Interviewer: The target is a ToxN/AbiQ family toxin from a type III toxin-antitoxin system of Lactobacillus mulieris. Its sequence is: MSLKFYKIDSDYLCQLSKIDKNIKINHGNNQRPYVGIIVQENSQKYFIPMGSPKPKHKYMKNNLTFFKIQHNNKFLGVLNINNMLPVKKGLYQEIIFDDENEKYRYLLYNQWRIINKYEDKIIHNSHILYRLITTEKEKHINLQKLCPDFLRLEEFCKGF

The starting design is a 79-residue minibinder: DEEEKKGEGKVLALYQAAAKAVKDLDIDDDDEFEDAFDEIFMDFMKKFNAALPDASENLQYLAKNYFNQMDDIAEAQMQ

Backbone model:
Amino acid sequence: MSLKFYKIDSDYLCQLSKIDKNIKINHGNNQRPYVGIIVQENSQKYFIPMGSPKPKHKYMKNNLTFFKIQHNNKFLGVLNINNMLPVKKGLYQEIIFDDENEKYRYLLYNQWRIINKYEDKIIHNSHILYRLITTEKEKHINLQKLCPDFLRLEEFCKGF
Amino acid sequence: DEEEKKGEGKVLALYQAAAKAVKDLDIDDDDEFEDAFDEIFMDFMKKFNAALPDASENLQYLAKNYFNQMDDIAEAQMQ
Repeated sequence: MSLKFYKIDSDYLCQLSKIDKNIKINHGNNQRPYVGIIVQENSQKYFIPMGSPKPKHKYMKNNLTFFKIQHNNKFLGVLNINNMLPVKKGLYQEIIFDDENEKYRYLLYNQWRIINKYEDKIIHNSHILYRLITTEKEKHINLQKLCPDFLRLEEFCKGF
Repeated sequence: DEEEKKGEGKVLALYQAAAKAVKDLDIDDDDEFEDAFDEIFMDFMKKFNAALPDASENLQYLAKNYFNQMDDIAEAQMQ
């Protein structure tokens, strides 16, 4: 099973950012791509924000919160796993690479290949992160502060 | 755990120095400010990696929380 990329409704992200500081928003015409995953059977789909490569990322290590999209001396971006969020059906849309301009399509395809090479690790770390924050967050304060309140966001989605 | 607490103290000390450096920046141009901030940020990370090469995941998360706090300080100063 391959991971797919999505964009998320900007107004929805804005609404969530008002109740949780760990929600990233879109600015202007730039829509952040997300990697869609299923965290638990029958639970809502979760979406991991992708970020552009920056020099500071050189000094950061992969862990439960962070994955560097890199291959053969190319560094193409990051996954901020700790910022993953649930999104209600109808408020996310799959990015069809062939619909994008040539330069962006090439970048997306190369990112997609690398991400799917490490699919099992990305999913595994996301599941561990979700479990720690939803069942043991008092024992993981520094980790909890990096993440949105997953259960609160899920409740918000149900009532929306 | 005493070893974990010593590590937390080291990270805090590094953060306090970096945060002071950011607050002391007196640069009106946004591009120049961001360049100076990025240098301070990368210096903090280099010192963290050197002081705590075997940092636990918890200490890595603590450092990342301090990254976010430095971003907040910089954002407030640019406004």

How does it sit on the toxin?

Designer: Binder helix 2 lays F41, M42, M45 and K46 across the target's P55, K56 and Y59. On helix 3, Y61 nestles among the target's N63, T65, N142, L143 and L146, with binder L62 and N65 also meeting N142. These structures and all the binding changes come from computational modelling, not measurement.

Interviewer: What does M42→A do?

Designer: It ranks better than the start and is carried forward. On helix 2, methionine reaches the target's P55, K56 and Y59, whereas alanine touches only Y59. Binder D38 and M45 now meet target P55 and M60, respectively, though a backbone hydrogen bond to target K61 is lost. The smaller side chain may let its neighbours settle closer.

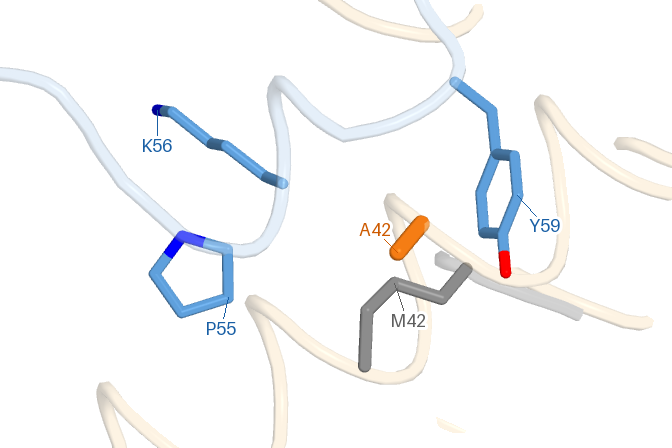
Binder M42→A beside target P55, K56 and Y59, with the old side chain gray, the new one orange and target residues blue. In every panel, a dashed line is a polar contact in that particular model; the text goes by what most predictions agree on, which may be fewer bonds.

Interviewer: And A42→E + N65→S on top of that?

Designer: The predicted effect is negative, so neither is kept. Glutamate hydrogen-bonds to target Y59, but the new contacts of binder D38 and M45 disappear. On helix 3, serine loses asparagine's hydrogen bond to the target's N142 backbone and only grazes L146. Either mutation could be responsible.

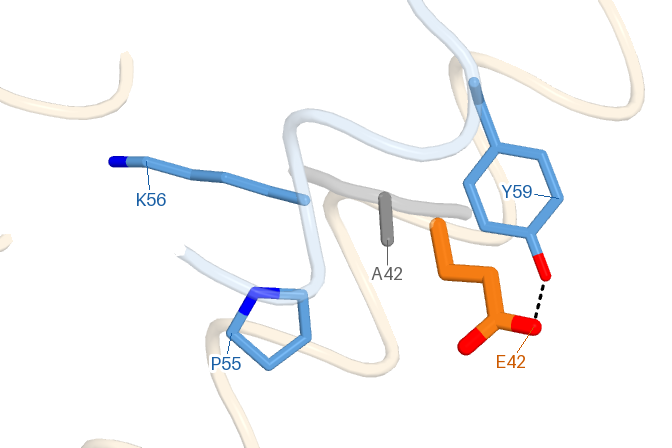
Binder A42→E with target P55, K56 and Y59.

Interviewer: How does L62→S fare?

Designer: It is a poorer predicted binder than the best design so far. This helix 3 leucine rests against target N142, which serine hardly reaches, and binder D38 loses target P55. A small polar group probably covers that surface less well. Leucine stays.

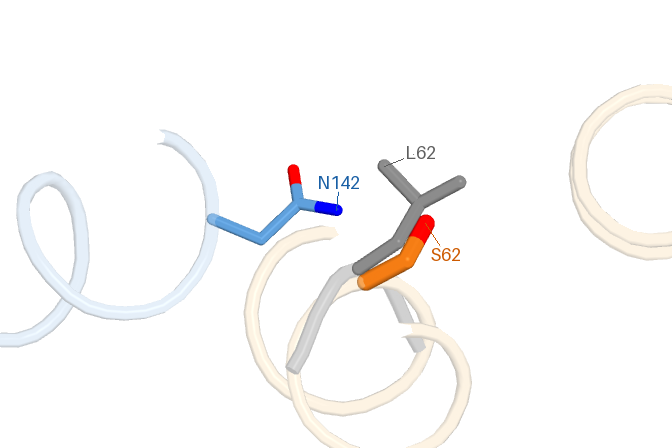
Binder L62→S beside target N142.

Interviewer: What about N65→H?

Designer: That is predicted to be harmful and is dropped. Histidine lies against target K145, giving up both the hydrogen bond to target N142 and the contact with L146. Binder F67 also loses target K56. The ring may fit poorly where the compact amide reaches the backbone.

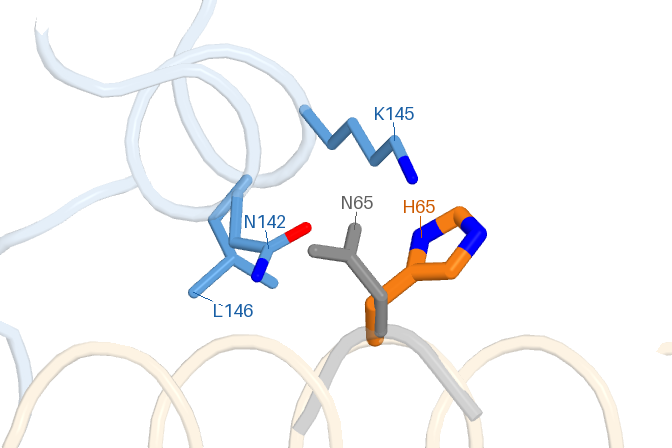
Binder N65→H with target N142, K145 and L146.

Interviewer: The next step is N49→K + P53→E. What happens?

Designer: The pair ranks worse and is set aside. N49, on helix 2, hydrogen-bonds to the target's Y59 backbone and touches K61; lysine just leans on Y59. Binder loop position 53 only brushes target K61 with either residue. The lost bond is a plausible cause, but removing proline could also loosen the loop.

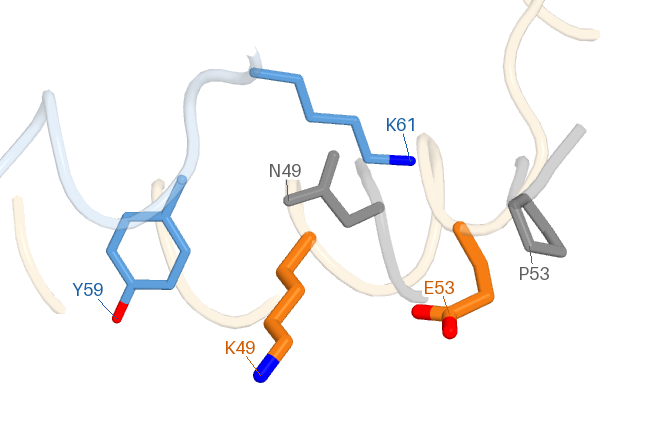
Binder N49→K + P53→E with target Y59 and K61.

Interviewer: What comes of Y61→E + N65→D?

Designer: It is predicted to be strongly deleterious and is not kept. The binder cannot be placed reliably, so the new contacts are unknown. The original tyrosine spans target T65, N142, L143 and L146. Removing that ring and bringing negative charges beside leucines is likely costly, though the blame cannot be divided between the mutations.

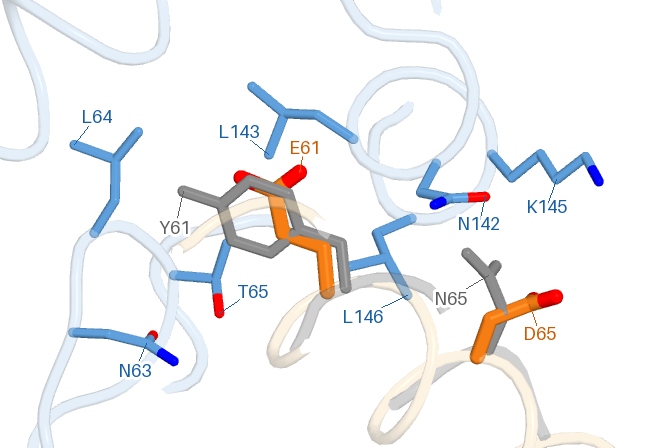
Binder Y61→E + N65→D with target residues including T65, N142, L143 and L146.

Interviewer: And D71→Q?

Designer: It is predicted to be neutral, and aspartate stays. This helix 3 residue forms a salt bridge with target K56, while glutamine finds no lasting partner. The bridge seems dispensable, perhaps because water competes for exposed charges, or because new contacts, such as binder F41 with target M60, compensate.

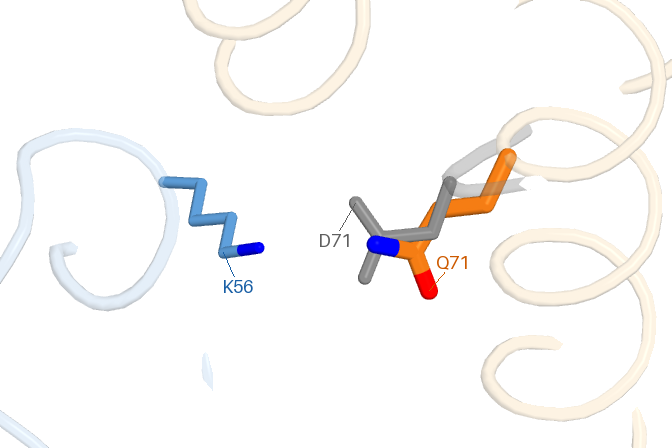
Binder D71→Q near target K56.

Interviewer: What does K64→G do?

Designer: It ranks about the same, so the best design so far stands. On helix 3, lysine hydrogen-bonds to target T65 and N82 and lies along L146; glycine keeps only a faint touch of L146. Binder D72 gains a salt bridge to target K21 while D71 loses its own. The contacts don't readily explain such tolerance.

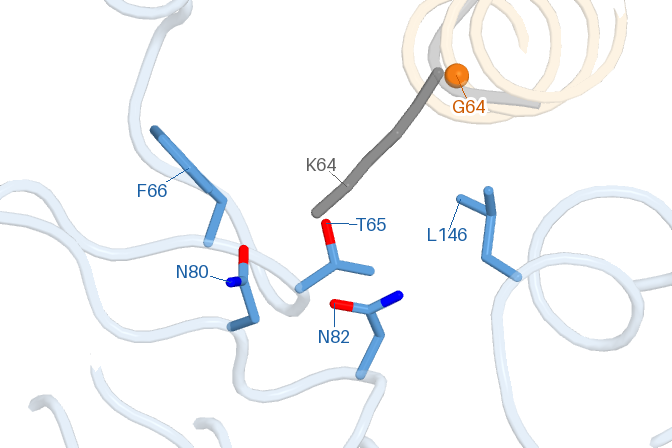
Binder K64→G with target T65, F66, N80, N82 and L146.

Interviewer: How about L62→H?

Designer: This is a far poorer predicted binder, and leucine is retained. With histidine, no trustworthy bound arrangement emerges to compare with leucine's contact at target N142. Taken with the serine result, it suggests that the position needs a nonpolar side chain, whether for the interface or for the binder's own fold.

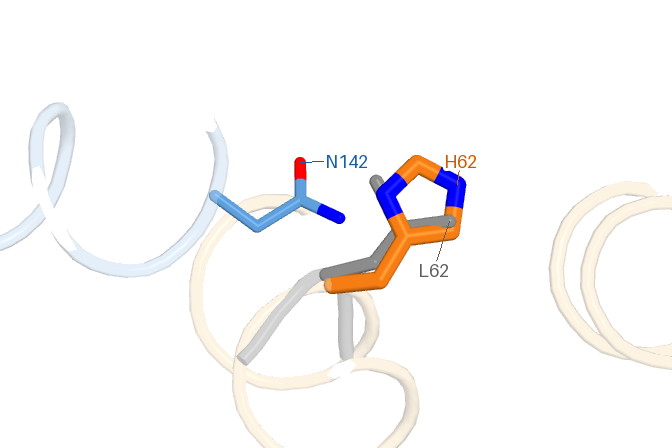
Binder L62→H beside target N142.

Interviewer: What is the effect of F41→Q + E57→L?

Designer: The predicted effect is strongly positive, and both join A42 in the best design so far. Glutamine on helix 2 lies against target K56, as phenylalanine does. On helix 3, glutamate has no stable partner and leucine merely skims target N63. Some contacts elsewhere vanish, including binder D71's salt bridge, so the contacts don't account for the gain. An amide may suit the charged lysine, or losing a negative charge may help, but neither mutation can be credited alone.

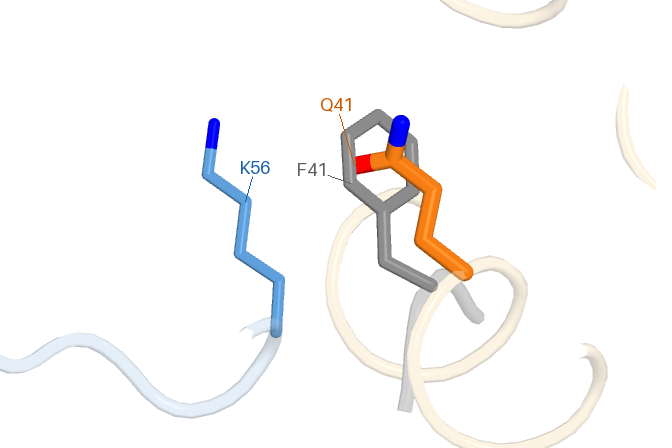
Binder F41→Q beside target K56.

Interviewer: From that design, what does K64→H change?

Designer: It is predicted to be harmless, without an advantage, so lysine remains. Histidine preserves the contacts with target M60 and L146 but drops the hydrogen bond to T65. As with glycine, that bond appears to matter little.

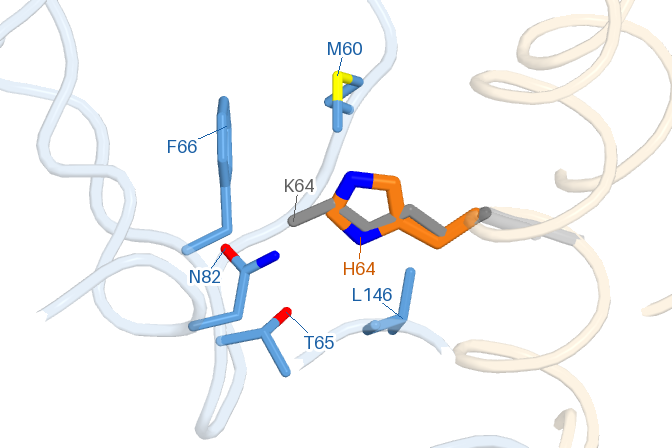
Binder K64→H with target M60, T65, F66, N82 and L146.

Interviewer: And K46→V?

Designer: The step ranks level with the best design so far and is not adopted. Both side chains touch target Y59 from helix 2, which suggests that a hydrocarbon surface is enough and the charge is optional. Binder D38, Q41 and A42 gain contacts with target K56, to no net benefit.

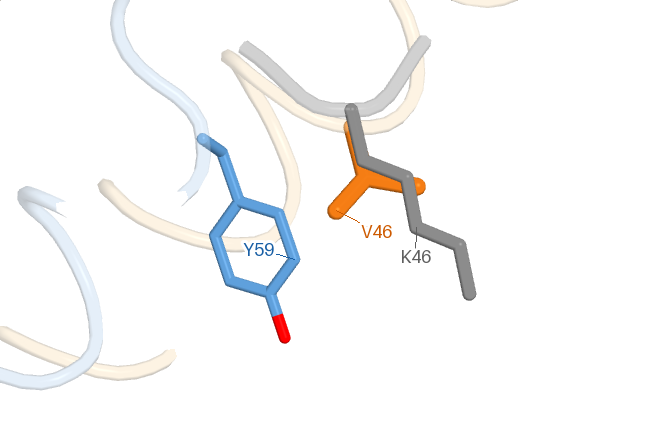
Binder K46→V beside target Y59.

Interviewer: How does F67→L turn out?

Designer: It is predicted to be beneficial and is carried forward. Leucine on helix 3 meets the same target residues, K56 and M60. The differences appear on helix 2: Q41 gains a hydrogen bond to target K56, and D38 and A42 reach target P55, while N49 loses target K61. A smaller hydrophobic group may give that helix room to settle.

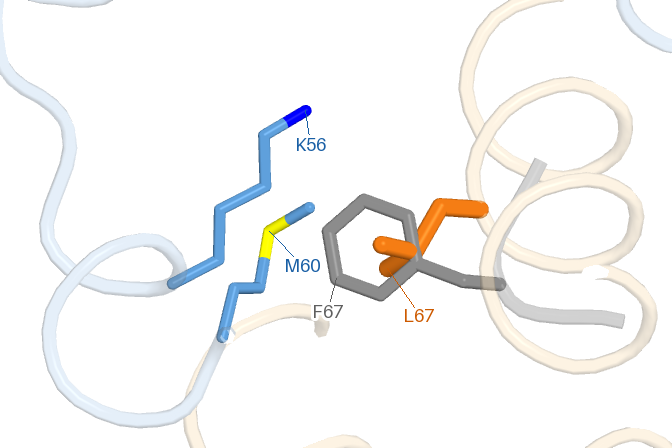
Binder F67→L with target K56 and M60.

Interviewer: With L67 in place, what about Q69→K?

Designer: The predicted effect is negligible, and glutamine stays. Neither residue holds a consistent contact with the target from this spot on helix 3, so the added charge apparently has nothing to engage.

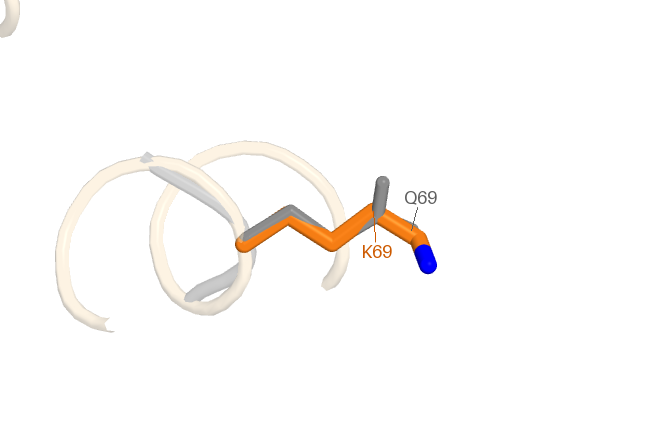
Binder Q69→K, with no target residue near enough to be drawn.

Interviewer: What happens with K64→Q?

Designer: It is predicted to be neutral and is not taken up. Glutamine still touches target M60 and L146 and hydrogen-bonds to T65, but trades the bonds to N80 and N82 for one to N63. Glycine, histidine and glutamine each match lysine in their respective designs, so a well-connected residue need not be essential.

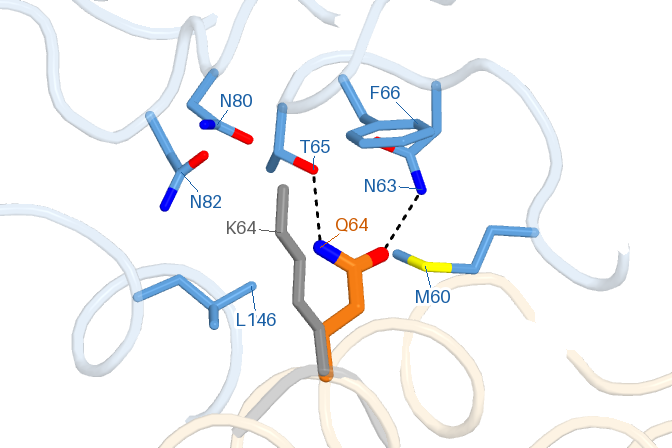
Binder K64→Q with target residues including M60, N63, T65, N80, N82 and L146.

Interviewer: And N58→D + N65→Y?

Designer: Together they rank about the same, leaving the best design so far unchanged. On helix 3, aspartate keeps a hydrogen bond to target N142 and adds a backbone bond and closer contact there. Tyrosine loses asparagine's bond to that residue's backbone but covers target K145 and L146. Unlike serine or histidine, it stays against L146, which may matter, or the aspartate may offset a loss.

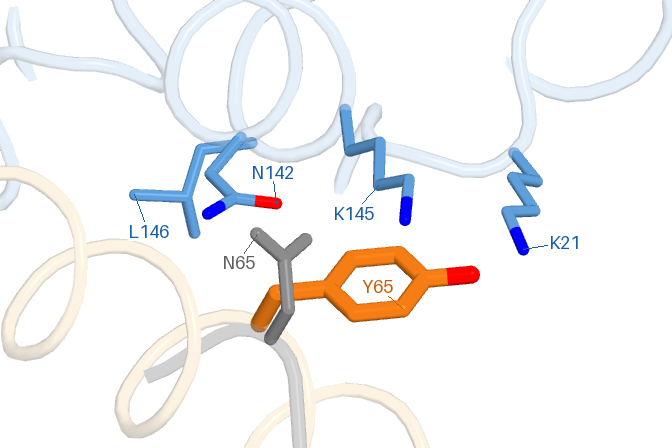
Binder N65→Y with target K21, N142, K145 and L146.

Interviewer: What does M45→D do?

Designer: It is predicted to be deleterious, so methionine stays. From helix 2, methionine lies against target Y59 and M60. Aspartate still touches Y59 but swaps the nonpolar M60 contact for a hydrogen bond to its backbone. Binder Q41 loses its bond to target K56, and L67 also parts from that lysine. New polar contacts form elsewhere, but they probably cannot repay placing a charge on a hydrophobic patch.

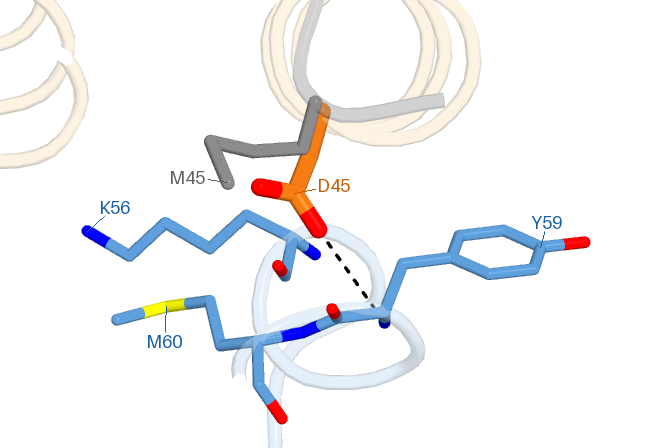
Binder M45→D with target K56, Y59 and M60.

Interviewer: Which design is best overall?

Designer: The one carrying F41→Q + M42→A + E57→L + F67→L. It ranks far better than the start, and its interface is predicted with confidence. Its sequence is: DEEEKKGEGKVLALYQAAAKAVKDLDIDDDDEFEDAFDEIQADFMKKFNAALPDASLNLQYLAKNYLNQMDDIAEAQMQ

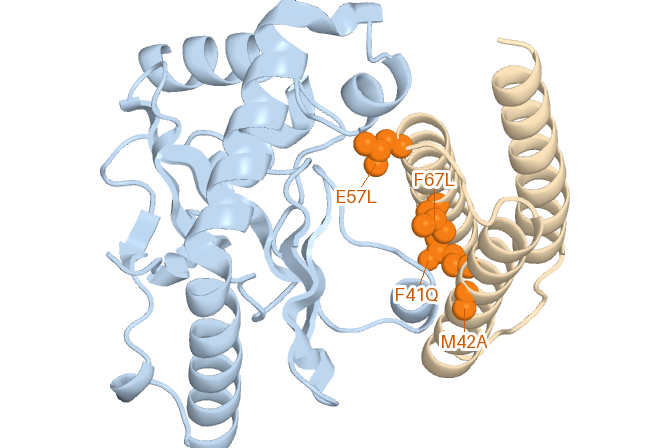
The whole final complex, with the target pale blue, the binder pale orange and side chains that differ from the start as orange spheres.

Interviewer: So what does this target want from a binder?

Designer: The predictions favor covering two patches. Over the target's P55, K56, Y59 and M60, they prefer a small residue at binder position 42, nonpolar methionine at 45 and leucine over phenylalanine at 67. Binder Q41 and L57 are favored as a pair, and N49's hydrogen bond to the target backbone looks worth keeping.

Around the target's N142, L143 and L146, they favor leucine at binder position 62 and, on evidence from a paired mutation, an aromatic ring at 61. Asparagine suits 65, though tyrosine is tolerated alongside D58. Binder positions 46, 64, 69 and 71 accept the substitutions tried, even where hydrogen bonds or a salt bridge disappear.

The predictions argue against aspartate at 45, serine or histidine at 62, histidine at 65, and acidic residues at 61 and 65 together. Overall, they tend to reward well-sized nonpolar contact more than extra hydrogen bonds.